# Reading an Antibody Interface on a Bacillaceae 3D Domain

The most distinctive residue of this site is an aspartate in a strand, an acidic side chain that a lysine of the binder can meet with opposite charge. The target is a 3D domain-containing protein from Bacillaceae, and the binder is an antibody Fv with a heavy chain (HC) and a light chain (LC). Structures and outcomes alike were computed, not measured: each effect on binding was judged from a predicted complex and how its interface scored.

Target sequence: MAKAKEEEKAREIAKAKEEEKAREIAKAKEEERAKEVSKNNIESAKRELTVVATAYTADPSENGTYGGRVLTAMGHDLTANPNMRIIAVDPKVIPLGSKVWVEGYGEAIAGDTGSAIKGNRIDVLMGSKSKAMNWGRQTVKVKIL

Starting binder, numbered sequentially along each chain: VH: EVKLLESGPGLVAPSESLSITCTISGFSITNHDFSWIRQPPGKGLEWLGVIDKFDDTYFNSLFKSRLSITRDNSKSQVFLEMDSLQTDDTAMYYCAKQIKTRGMGYWGQGTSVTVSS VL: EIVMTQSPKFMSTSIGDRVNITCKATQNIGNLVTWYQQKPGQSPQALIFLASRRYTGVPARFTGSGSGTDFTLTINNVKSEDLADYFCLQDYDMPSTFGSGTKLEIK

Structure prediction before any mutation:
């Protein structure tokens, strides 16, 4: 009687450990699959551009003061989400809503515009003035996914 | 408090050049874009051009190569130059701060320019 | 260049009325329209951006609508302080262009 209960408890513990390992393996496989899908999307991009890329922030000192929030052209709340992967584009060159890959920035949504952001020019959103300053003004590749 | 103030010559003779200074206070202009707009008496608004934070400029083609826009960040100033003025260049001239996705959110009070002999 | 055709050119209205001012673009410009108010002797002030979003501090009686080529500024419950010229602006393509304006008078 006592030996049988001890063996049943050991099997339950072993099963729980095996289930946890299976979850960890499944999570790792899902992460690997997501990385591979991203890599394949970038490699299969149909359209590539070379652009001048600058950076901006959601900081009110850059965007002026309206007493309200900073929203993108598509309605993203940058005041609440200052680290969002968003770029400003010329909609005639890169349609709003496009998923893109930006060299040195990563995958992003073309969700914003600007009066000076026309032609082969983009503006990448950075979470701070120091990150925006470090980005500076550079020529990069953009792939429309 | 954001404030833009235009200062210009008031009266200009035909064929001469116009220079207008926009002085900005209330924020650092280093990371911001500025536009120039004019309004002829009793008429609508005409967009002249824009200077971005890297000194790149874009002009309305109707004004051809008559325009120059420059800036001096250390003085918090933006400058408009226009050559070969004629009487139909008579207008109120405004500078305005561009707002990334929202057009021109802050305007100066304007400065009146009359082109007359 | 994108032409913004604004109508009416002139409108006379009474306090409490509802007013519609329209702008039509010569091509699809998405929602990249800004509406301005210019009171007598003043510079323009922004009312509505991205076709339908009010700038902070703009009264709720001002609303914007439309997308693509047709845009409307609506003033509900007109007040005496709404005496002004009204302009639309497109910022889809350079040069940015304004509508010709609507002069609103209060009877």
């Amino acid at each position: 009687m006592a030996k049988a209960k001890e063996e049943e408890k050991a099997r339950e513990i072993a099963k729980a450990k095996e289930e946890e390992k299976a979850r960890e393996i499944a999570k790792a496989k899902e992460e690997e699959r997501a990385k591979e899908v991203s890599k394949n999307n970038i490699e299969s991009a149909k359209r590539e551009l070379t652009v001048v890329a600058t950076a901006y922030t959601a900081d009110p000192s850059e965007n002026g003061t309206y007493g309200g929030r900073v929203l993108t052209a598509m309605g993203h709340d940058l005041t609440a989400n200052p680290n969002m992967r968003i770029i400003a584009v010329d909609p005639k060159v890169i349609p709003l809503g496009s998923k893109v890959w930006v060299e040195g920035y990563g995958e992003a949504i073309a969700g914003d515009t600007g009066s000076a952001i026309k032609g082969n020019r983009i503006d990448v959103l950075m979470g701070s003035k120091s990150k925006a300053m470090n980005w500076g003004r550079q020529t990069v590749k953009v792939k429309i996914l | 408090e954001v404030k833009l103030l235009e200062s210009g010559p008031g009266l200009v003779a035909p064929s001469e050049s116009l220079s207008i200074t926009c002085t900005i206070s209330g924020f650092s202009i280093t990371n911001h874009d500025f536009s120039w707009i004019r309004q002829p008496p009793g008429k609508g608004l005409e967009w002249l051009g824009v200077i971005d934070k890297f000194d790149d400029t874009y002009f309305n083609s109707l004004f051809k190569s008559r325009l120059s826009i420059t800036r001096d960040n250390s003085k918090s100033q933006v400058f408009l130059e226009m050559d070969s003025l004629q009487t139909d260049d008579t207008a109120m001239y405004y500078c305005a701060k561009q707002i990334k996705t929202r057009g021109m959110g802050y305007w100066g009070q304007g400065t009146s320019v009359t082109v007359s002999s | 260049e994108i032409v913004m055709t604004q109508s009416p050119k002139f409108m006379s209205t009474s306090i409490g009325d509802r007013v519609n001012i329209t702008c039509k673009a010569t091509q699809n410009i998405g929602n990249l329209v800004t509406w301005y108010q210019q009171k007598p002797g003043q510079s323009p002030q922004a009312l509505i951006f991205l076709a339908s979003r009010r700038y902070t501090g703009v009264p709720a009686r001002f609303t914007g609508s439309g997308s693509g080529t047709d845009f409307t500024l609506t003033i509900n419950n007109v007040k005496s302080e709404d005496l002004a010229d009204y302009f639309c602006l497109q910022d889809y393509d350079m040069p940015s262009t304004f509508g010709s304006g609507t002069k609103l008078e209060i009877k």

The aspartate is target D123. In the starting model, HC K100 formed a salt bridge with it from CDR-H3, the loop that also reached target N63, T113 and S115. CDR-H2 placed D52 and D56 against target R121 and R137, while the light chain covered target L71 to A73 and P91 to K92. This starting binder was the first parent, the design against which each trial was compared.

## Trial 1: HC H32R + LC L32K + LC R53K

Three replacements were made together. HC H32, in CDR-H1, packed against target S61 and E62. LC L32, in CDR-L1, packed against T113. LC R53, in CDR-L2, packed against L71 and hydrogen-bonded to the backbone of T72.

Predicted affinity for the target was far lower than the parent's, so the parent stood. None of the three new side chains settled into a position the model could place with confidence. Putting a charged lysine where leucine had packed probably cost nonpolar contact, but the trial cannot divide the blame.

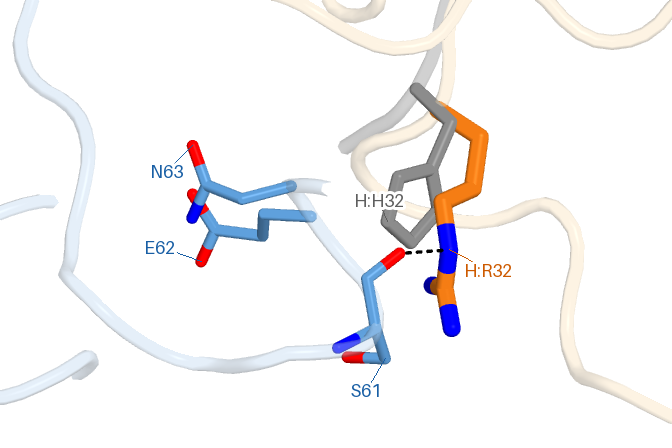
HC H32R near target S61, E62 and N63, with the old side chain in gray, the new one in orange and the target's residues in blue. Only one of the repeated predictions is pictured each time, with dashes for its possible hydrogen bonds; the discussion ignores those that don't recur across predictions.

## Trial 2: HC F54K

HC F54, in CDR-H2, packed against target T54, G136 and R137. This replacement exchanged its aromatic ring for a long, charged chain.

The modelled verdict was neutral for binding, and the parent was kept. K54 packed against the same three residues. The carbon chain of lysine probably stood in for the ring, despite the like charge of R137.

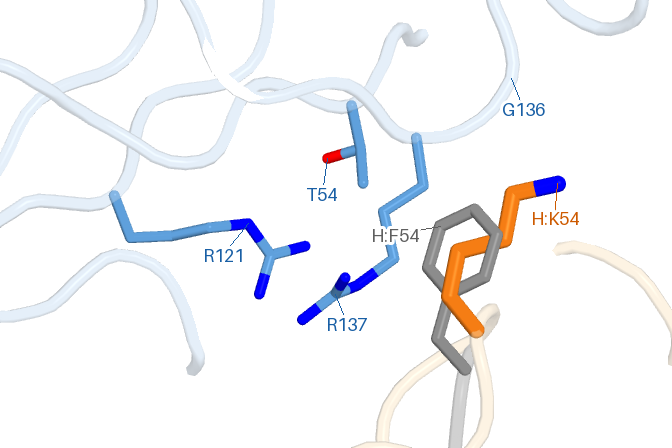
HC F54K near target T54, R121, G136 and R137.

## Trial 3: HC D52S + HC T101L + LC Y55M

HC D52, in CDR-H2, formed a salt bridge with target R121. HC T101, in CDR-H3, packed against T113. LC Y55, in CDR-L2, had no steady contact with the target.

Modelled binding of the target deteriorated plainly, and the parent remained in place. S52 made no steady contact, L101 moved its packing to L71, T72 and A73, and M55 only grazed T65. The lost charge pair with R121 is a likely contributor, though the three replacements were not separated.

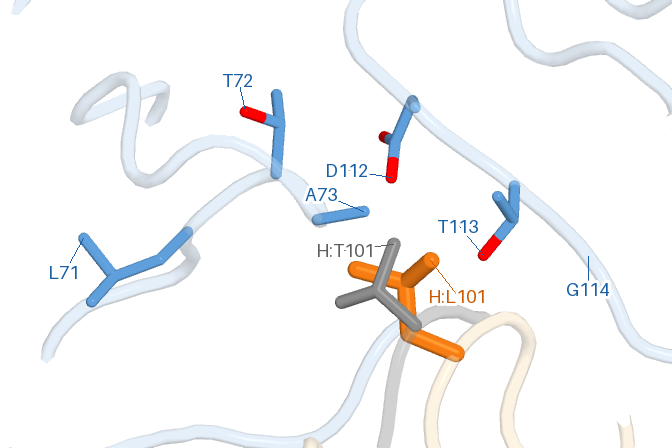
HC T101L near target L71, T72, A73, D112, T113 and G114.

## Trial 4: HC Q98E + HC I99L

Both replacements lay in CDR-H3. HC Q98 hydrogen-bonded to target S115 and packed against it, and HC I99 packed against N63.

From what the model says, the pair likely enhanced binding, so E98 and L99 were carried into a new parent. E98 kept the hydrogen bond to S115, while L99 packed against G64 as well as N63. That wider nonpolar contact may have helped, but the pair was tested only as a unit here.

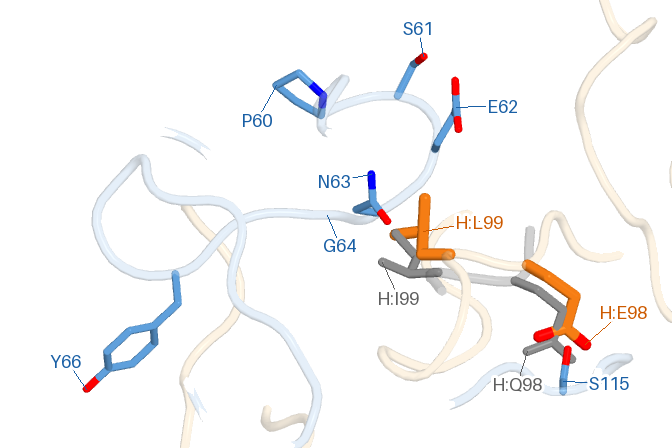
HC I99L and Q98E near target P60, S61, E62, N63, G64, Y66 and S115.

## Trial 5: HC F54L + LC L50F

HC F54 still packed against target T54, G136 and R137. LC L50, in CDR-L2, packed against A73.

Predicted affinity was similar to the parent's, and neither replacement was kept. L54 held on to T54 and R137 but not G136, while F50 covered T72 along with A73. Each position stayed nonpolar, which probably explains the small effect.

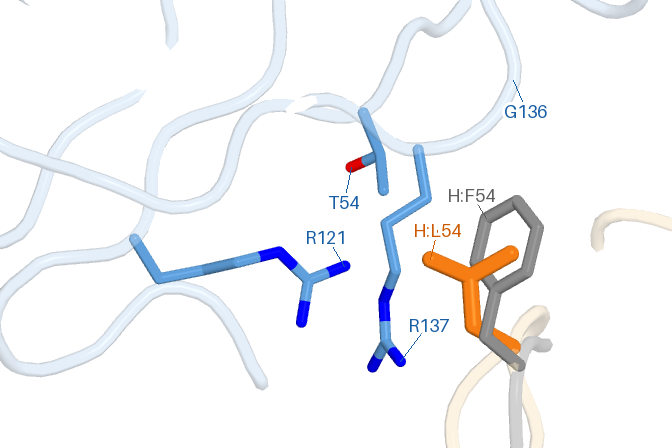
HC F54L near target T54, R121, G136 and R137.

## Trial 6: HC E98Q + HC T101S

HC E98 hydrogen-bonded to target S115, and HC T101 packed against T113. The first replacement removed a charge; the second shortened a small polar side chain.

The computed verdict was neutral for binding, and the parent was unchanged. Q98 kept its hydrogen bond and also packed against S115, while S101 hydrogen-bonded to T113 and packed there. Both positions stayed polar, which probably kept the balance.

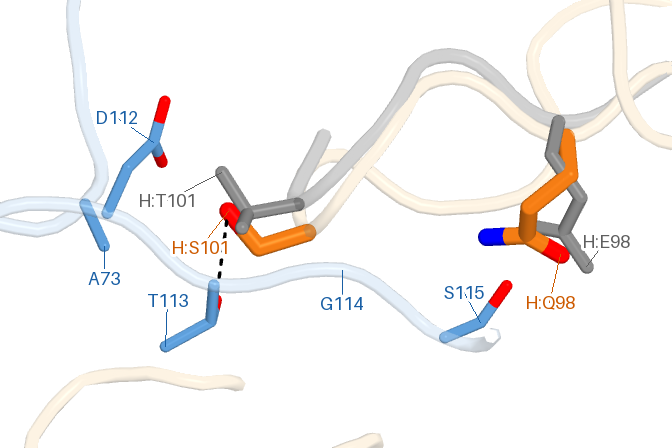
HC T101S and E98Q near target A73, D112, T113, G114 and S115.

## Trial 7: HC T101N

This single replacement put a longer, amide-bearing side chain at HC 101, where threonine had packed against target T113.

Predicted binding of the target improved, and N101 joined the parent. Its side chain hydrogen-bonded to D112 and to the backbone of L71 and packed against A73, while its backbone paired with that of T113. Nearby, HC K100 gained a backbone pairing with E62, though HC R102 lost its contacts with N63 and L71. Asparagine's longer polar side chain probably suited this polar stretch of loop better than threonine's.

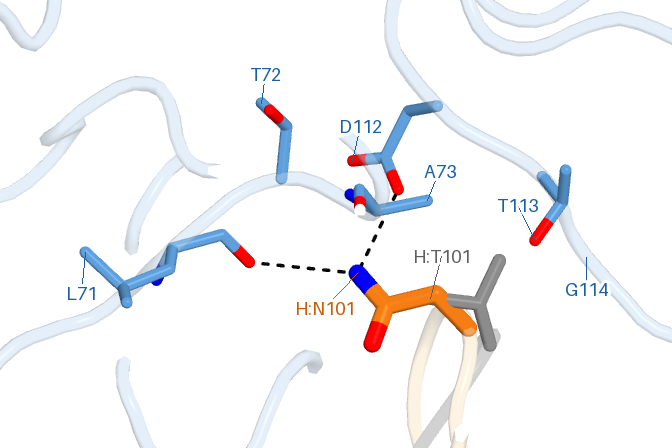
HC T101N near target L71, T72, A73, D112, T113 and G114.

## Trial 8: HC H32Y + LC D93E

HC H32 packed against target S61 and E62. LC D93, in CDR-L3, packed against K92 and formed a salt bridge with it.

From what the model says, the pair likely diminished binding, and the parent was retained. The contacts at the two positions do not explain this: Y32 packed as histidine had and added hydrogen bonds to S61 and K129, and E93 kept the salt bridge. Elsewhere, however, HC N101 lost its hydrogen bond to the backbone of L71, which may have contributed.

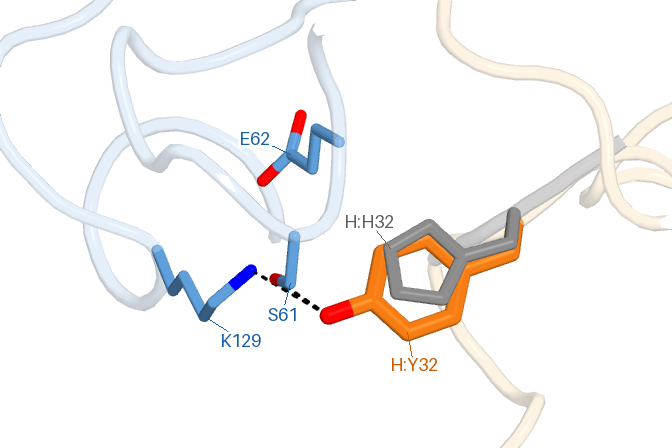
HC H32Y near target S61, E62 and K129.

## Trial 9: HC L99I + HC N101T + LC L32Y

HC L99 packed against target N63 and G64. HC N101 held D112, A73 and the backbones of L71 and T113. LC L32 packed against T113.

Predicted affinity was far lower than the parent's, which therefore stood. I99 touched only N63 and T101 only T113, while Y32 reached both P91 and T113. Losing the polar contacts of N101 probably contributed, but the size of the drop belongs to the trio.

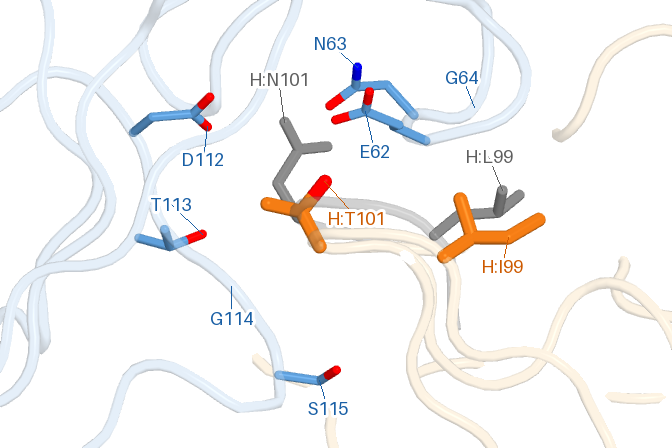
HC N101T and L99I near target E62, N63, G64, D112, T113, G114 and S115.

## Trial 10: LC R53N

In the current parent, LC R53 packed against target Y66 and hydrogen-bonded to the backbones of T72 and A73. Asparagine is polar too, but shorter and uncharged.

The modelled verdict was destabilizing for binding, and R53 was kept. N53 still packed against Y66 but made neither hydrogen bond. The shorter side chain probably could not reach both places at once.

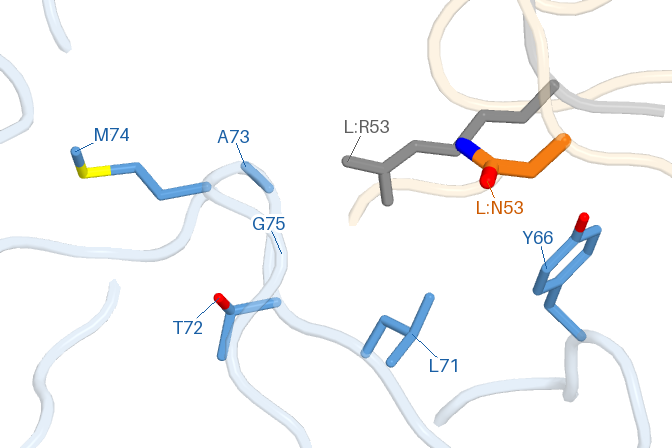
LC R53N near target Y66, L71, T72, A73, M74 and G75.

## Trial 11: HC L99F + HC K100R

HC L99 packed against target N63 and G64. HC K100 packed against Y56, N63 and D123, formed a salt bridge with D123, and paired its backbone with that of E62.

Predicted binding of the target deteriorated, and the parent did not change. F99 added contact with S61; R100 kept the salt bridge and added hydrogen bonds to N63 and the backbone of T113. Yet N101 lost its links to the backbones of L71 and T113, perhaps because two bulkier neighbours disturbed the loop.

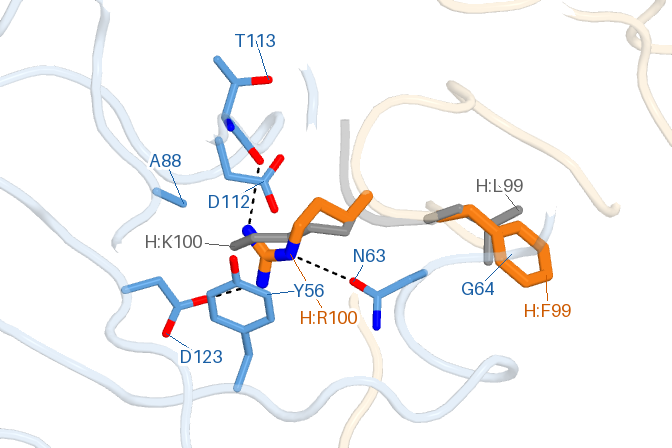
HC K100R and L99F near target Y56, N63, G64, A88, D112, T113 and D123.

## Trial 12: HC H32Q + HC M104P

HC H32 packed against target S61 and E62, while HC M104, in CDR-H3, had no steady contact with the target.

From what the model says, the pair likely had no effect on binding, and the parent was left as it was. Q32 hydrogen-bonded to S61 but no longer packed against E62, and P104 stayed clear of the target. The new hydrogen bond may have offset the lost packing.

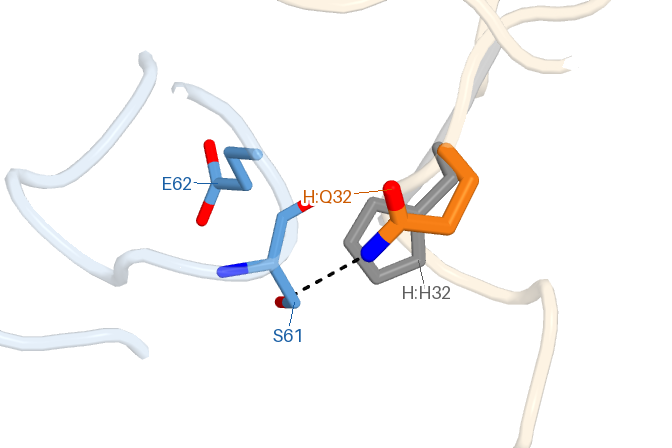
HC H32Q near target S61 and E62.

## Trial 13: HC T30I + HC Y58L + HC M104P

HC T30, in CDR-H1, and HC M104 had no steady contact with the target. HC Y58, in CDR-H2, packed against A116 and hydrogen-bonded to R121.

Predicted affinity was higher than the parent's, and all three replacements were carried forward. L58 packed against A116 and K118, I30 came only marginally near M133, and P104 made no steady contact. HC V50 now packed against S115 and A116, and HC D56 formed a salt bridge with R121. Leucine probably suited the nonpolar surface of A116, but the gain cannot be assigned to one replacement.

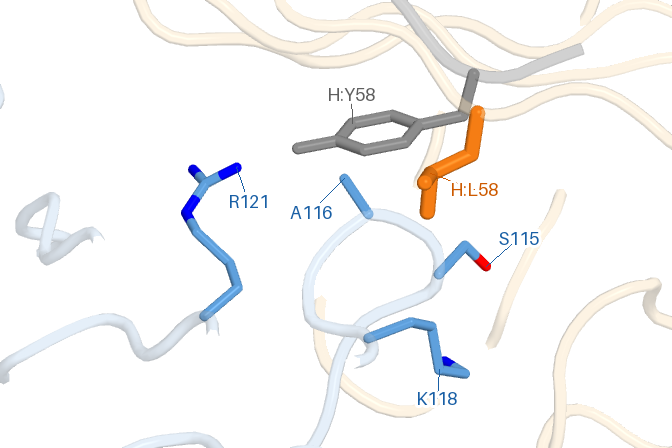
HC Y58L near target S115, A116, K118 and R121.

## Trial 14: HC D33G + HC K53T + LC L50F

HC D33, in CDR-H1, made only faint contact with target A116. HC K53, in CDR-H2, hydrogen-bonded to the backbone of A55, and LC L50 packed against A73.

The computed verdict was destabilizing for binding, so the parent held. G33 and T53 made no steady contact, while F50 packed against T72 and A73. Threonine was probably too short to replace lysine's hydrogen bond, though the trial does not isolate that loss.

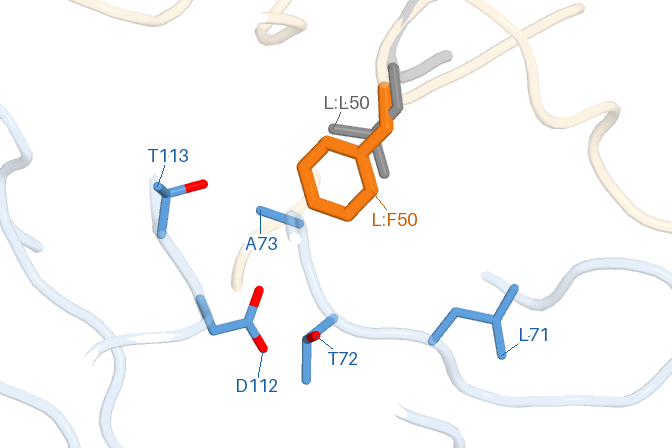
LC L50F near target L71, T72, A73, D112 and T113.

## Trial 15: HC E98Q

HC E98 hydrogen-bonded to target S115. Here its charged group alone was replaced by a neutral amide.

Predicted binding of the target remained comparable, and E98 stayed in the parent. Q98 kept the hydrogen bond to S115, which probably matters more here than the charge does.

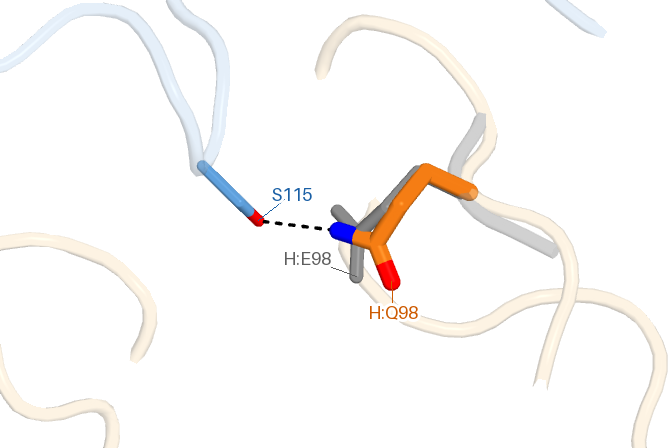
HC E98Q near target S115.

## The Best Design

The overall best was the parent set in Trial 13, carrying HC T30I, Y58L, Q98E, I99L, T101N and M104P with the light chain unchanged. It was predicted to bind far better than the starting binder.

Best binder sequence: VH: EVKLLESGPGLVAPSESLSITCTISGFSIINHDFSWIRQPPGKGLEWLGVIDKFDDTLFNSLFKSRLSITRDNSKSQVFLEMDSLQTDDTAMYYCAKELKNRGPGYWGQGTSVTVSS VL: EIVMTQSPKFMSTSIGDRVNITCKATQNIGNLVTWYQQKPGQSPQALIFLASRRYTGVPARFTGSGSGTDFTLTINNVKSEDLADYFCLQDYDMPSTFGSGTKLEIK

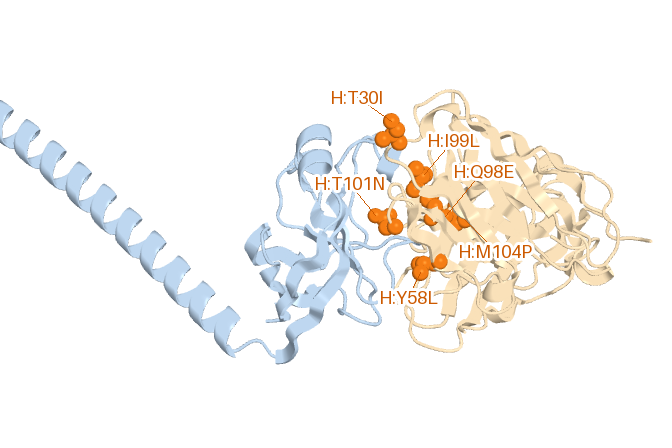
The whole complex, with the target in pale blue, the binder in pale orange and the side chains that differ from the start as orange spheres.

## What This Target Wants from a Binder

The predictions favor a CDR-H3 that meets the target with mixed chemistry. HC 100 calls for a positive charge facing D123; lysine served, and arginine kept the salt bridge but came in a losing pair. HC 101 has the clearest lesson: asparagine, able to reach D112 and the backbone of L71, was favored over threonine when tested alone. HC 98 needs a polar side chain for S115, with glutamate and glutamine about equal. At HC 99, leucine appeared in a winning pair, while isoleucine and phenylalanine appeared in losing groups, so its advantage is only suggested.

In CDR-H2, acidic side chains at HC 52 and 56 suit R121 and R137, and a lysine at HC 53 can reach the backbone of A55. Losing D52 or K53 coincided with weaker predicted binding, but never in isolation. HC 54 tolerated phenylalanine, lysine and, in a pair, leucine. A nonpolar leucine at HC 58 fits A116, though its share of the gain is unknown.

On the light chain, arginine at LC 53 is well supported, since asparagine alone was predicted to weaken binding. Leucine at LC 32 is the safer choice against T113, as both groups that replaced it fared far worse. An acidic side chain at LC 93 suits K92.

The predictions advise against shortening side chains that reach the target's backbone, giving up charge pairs, or enlarging CDR-H3 residues at the expense of N101's contacts. More contacts did not always mean stronger predicted binding.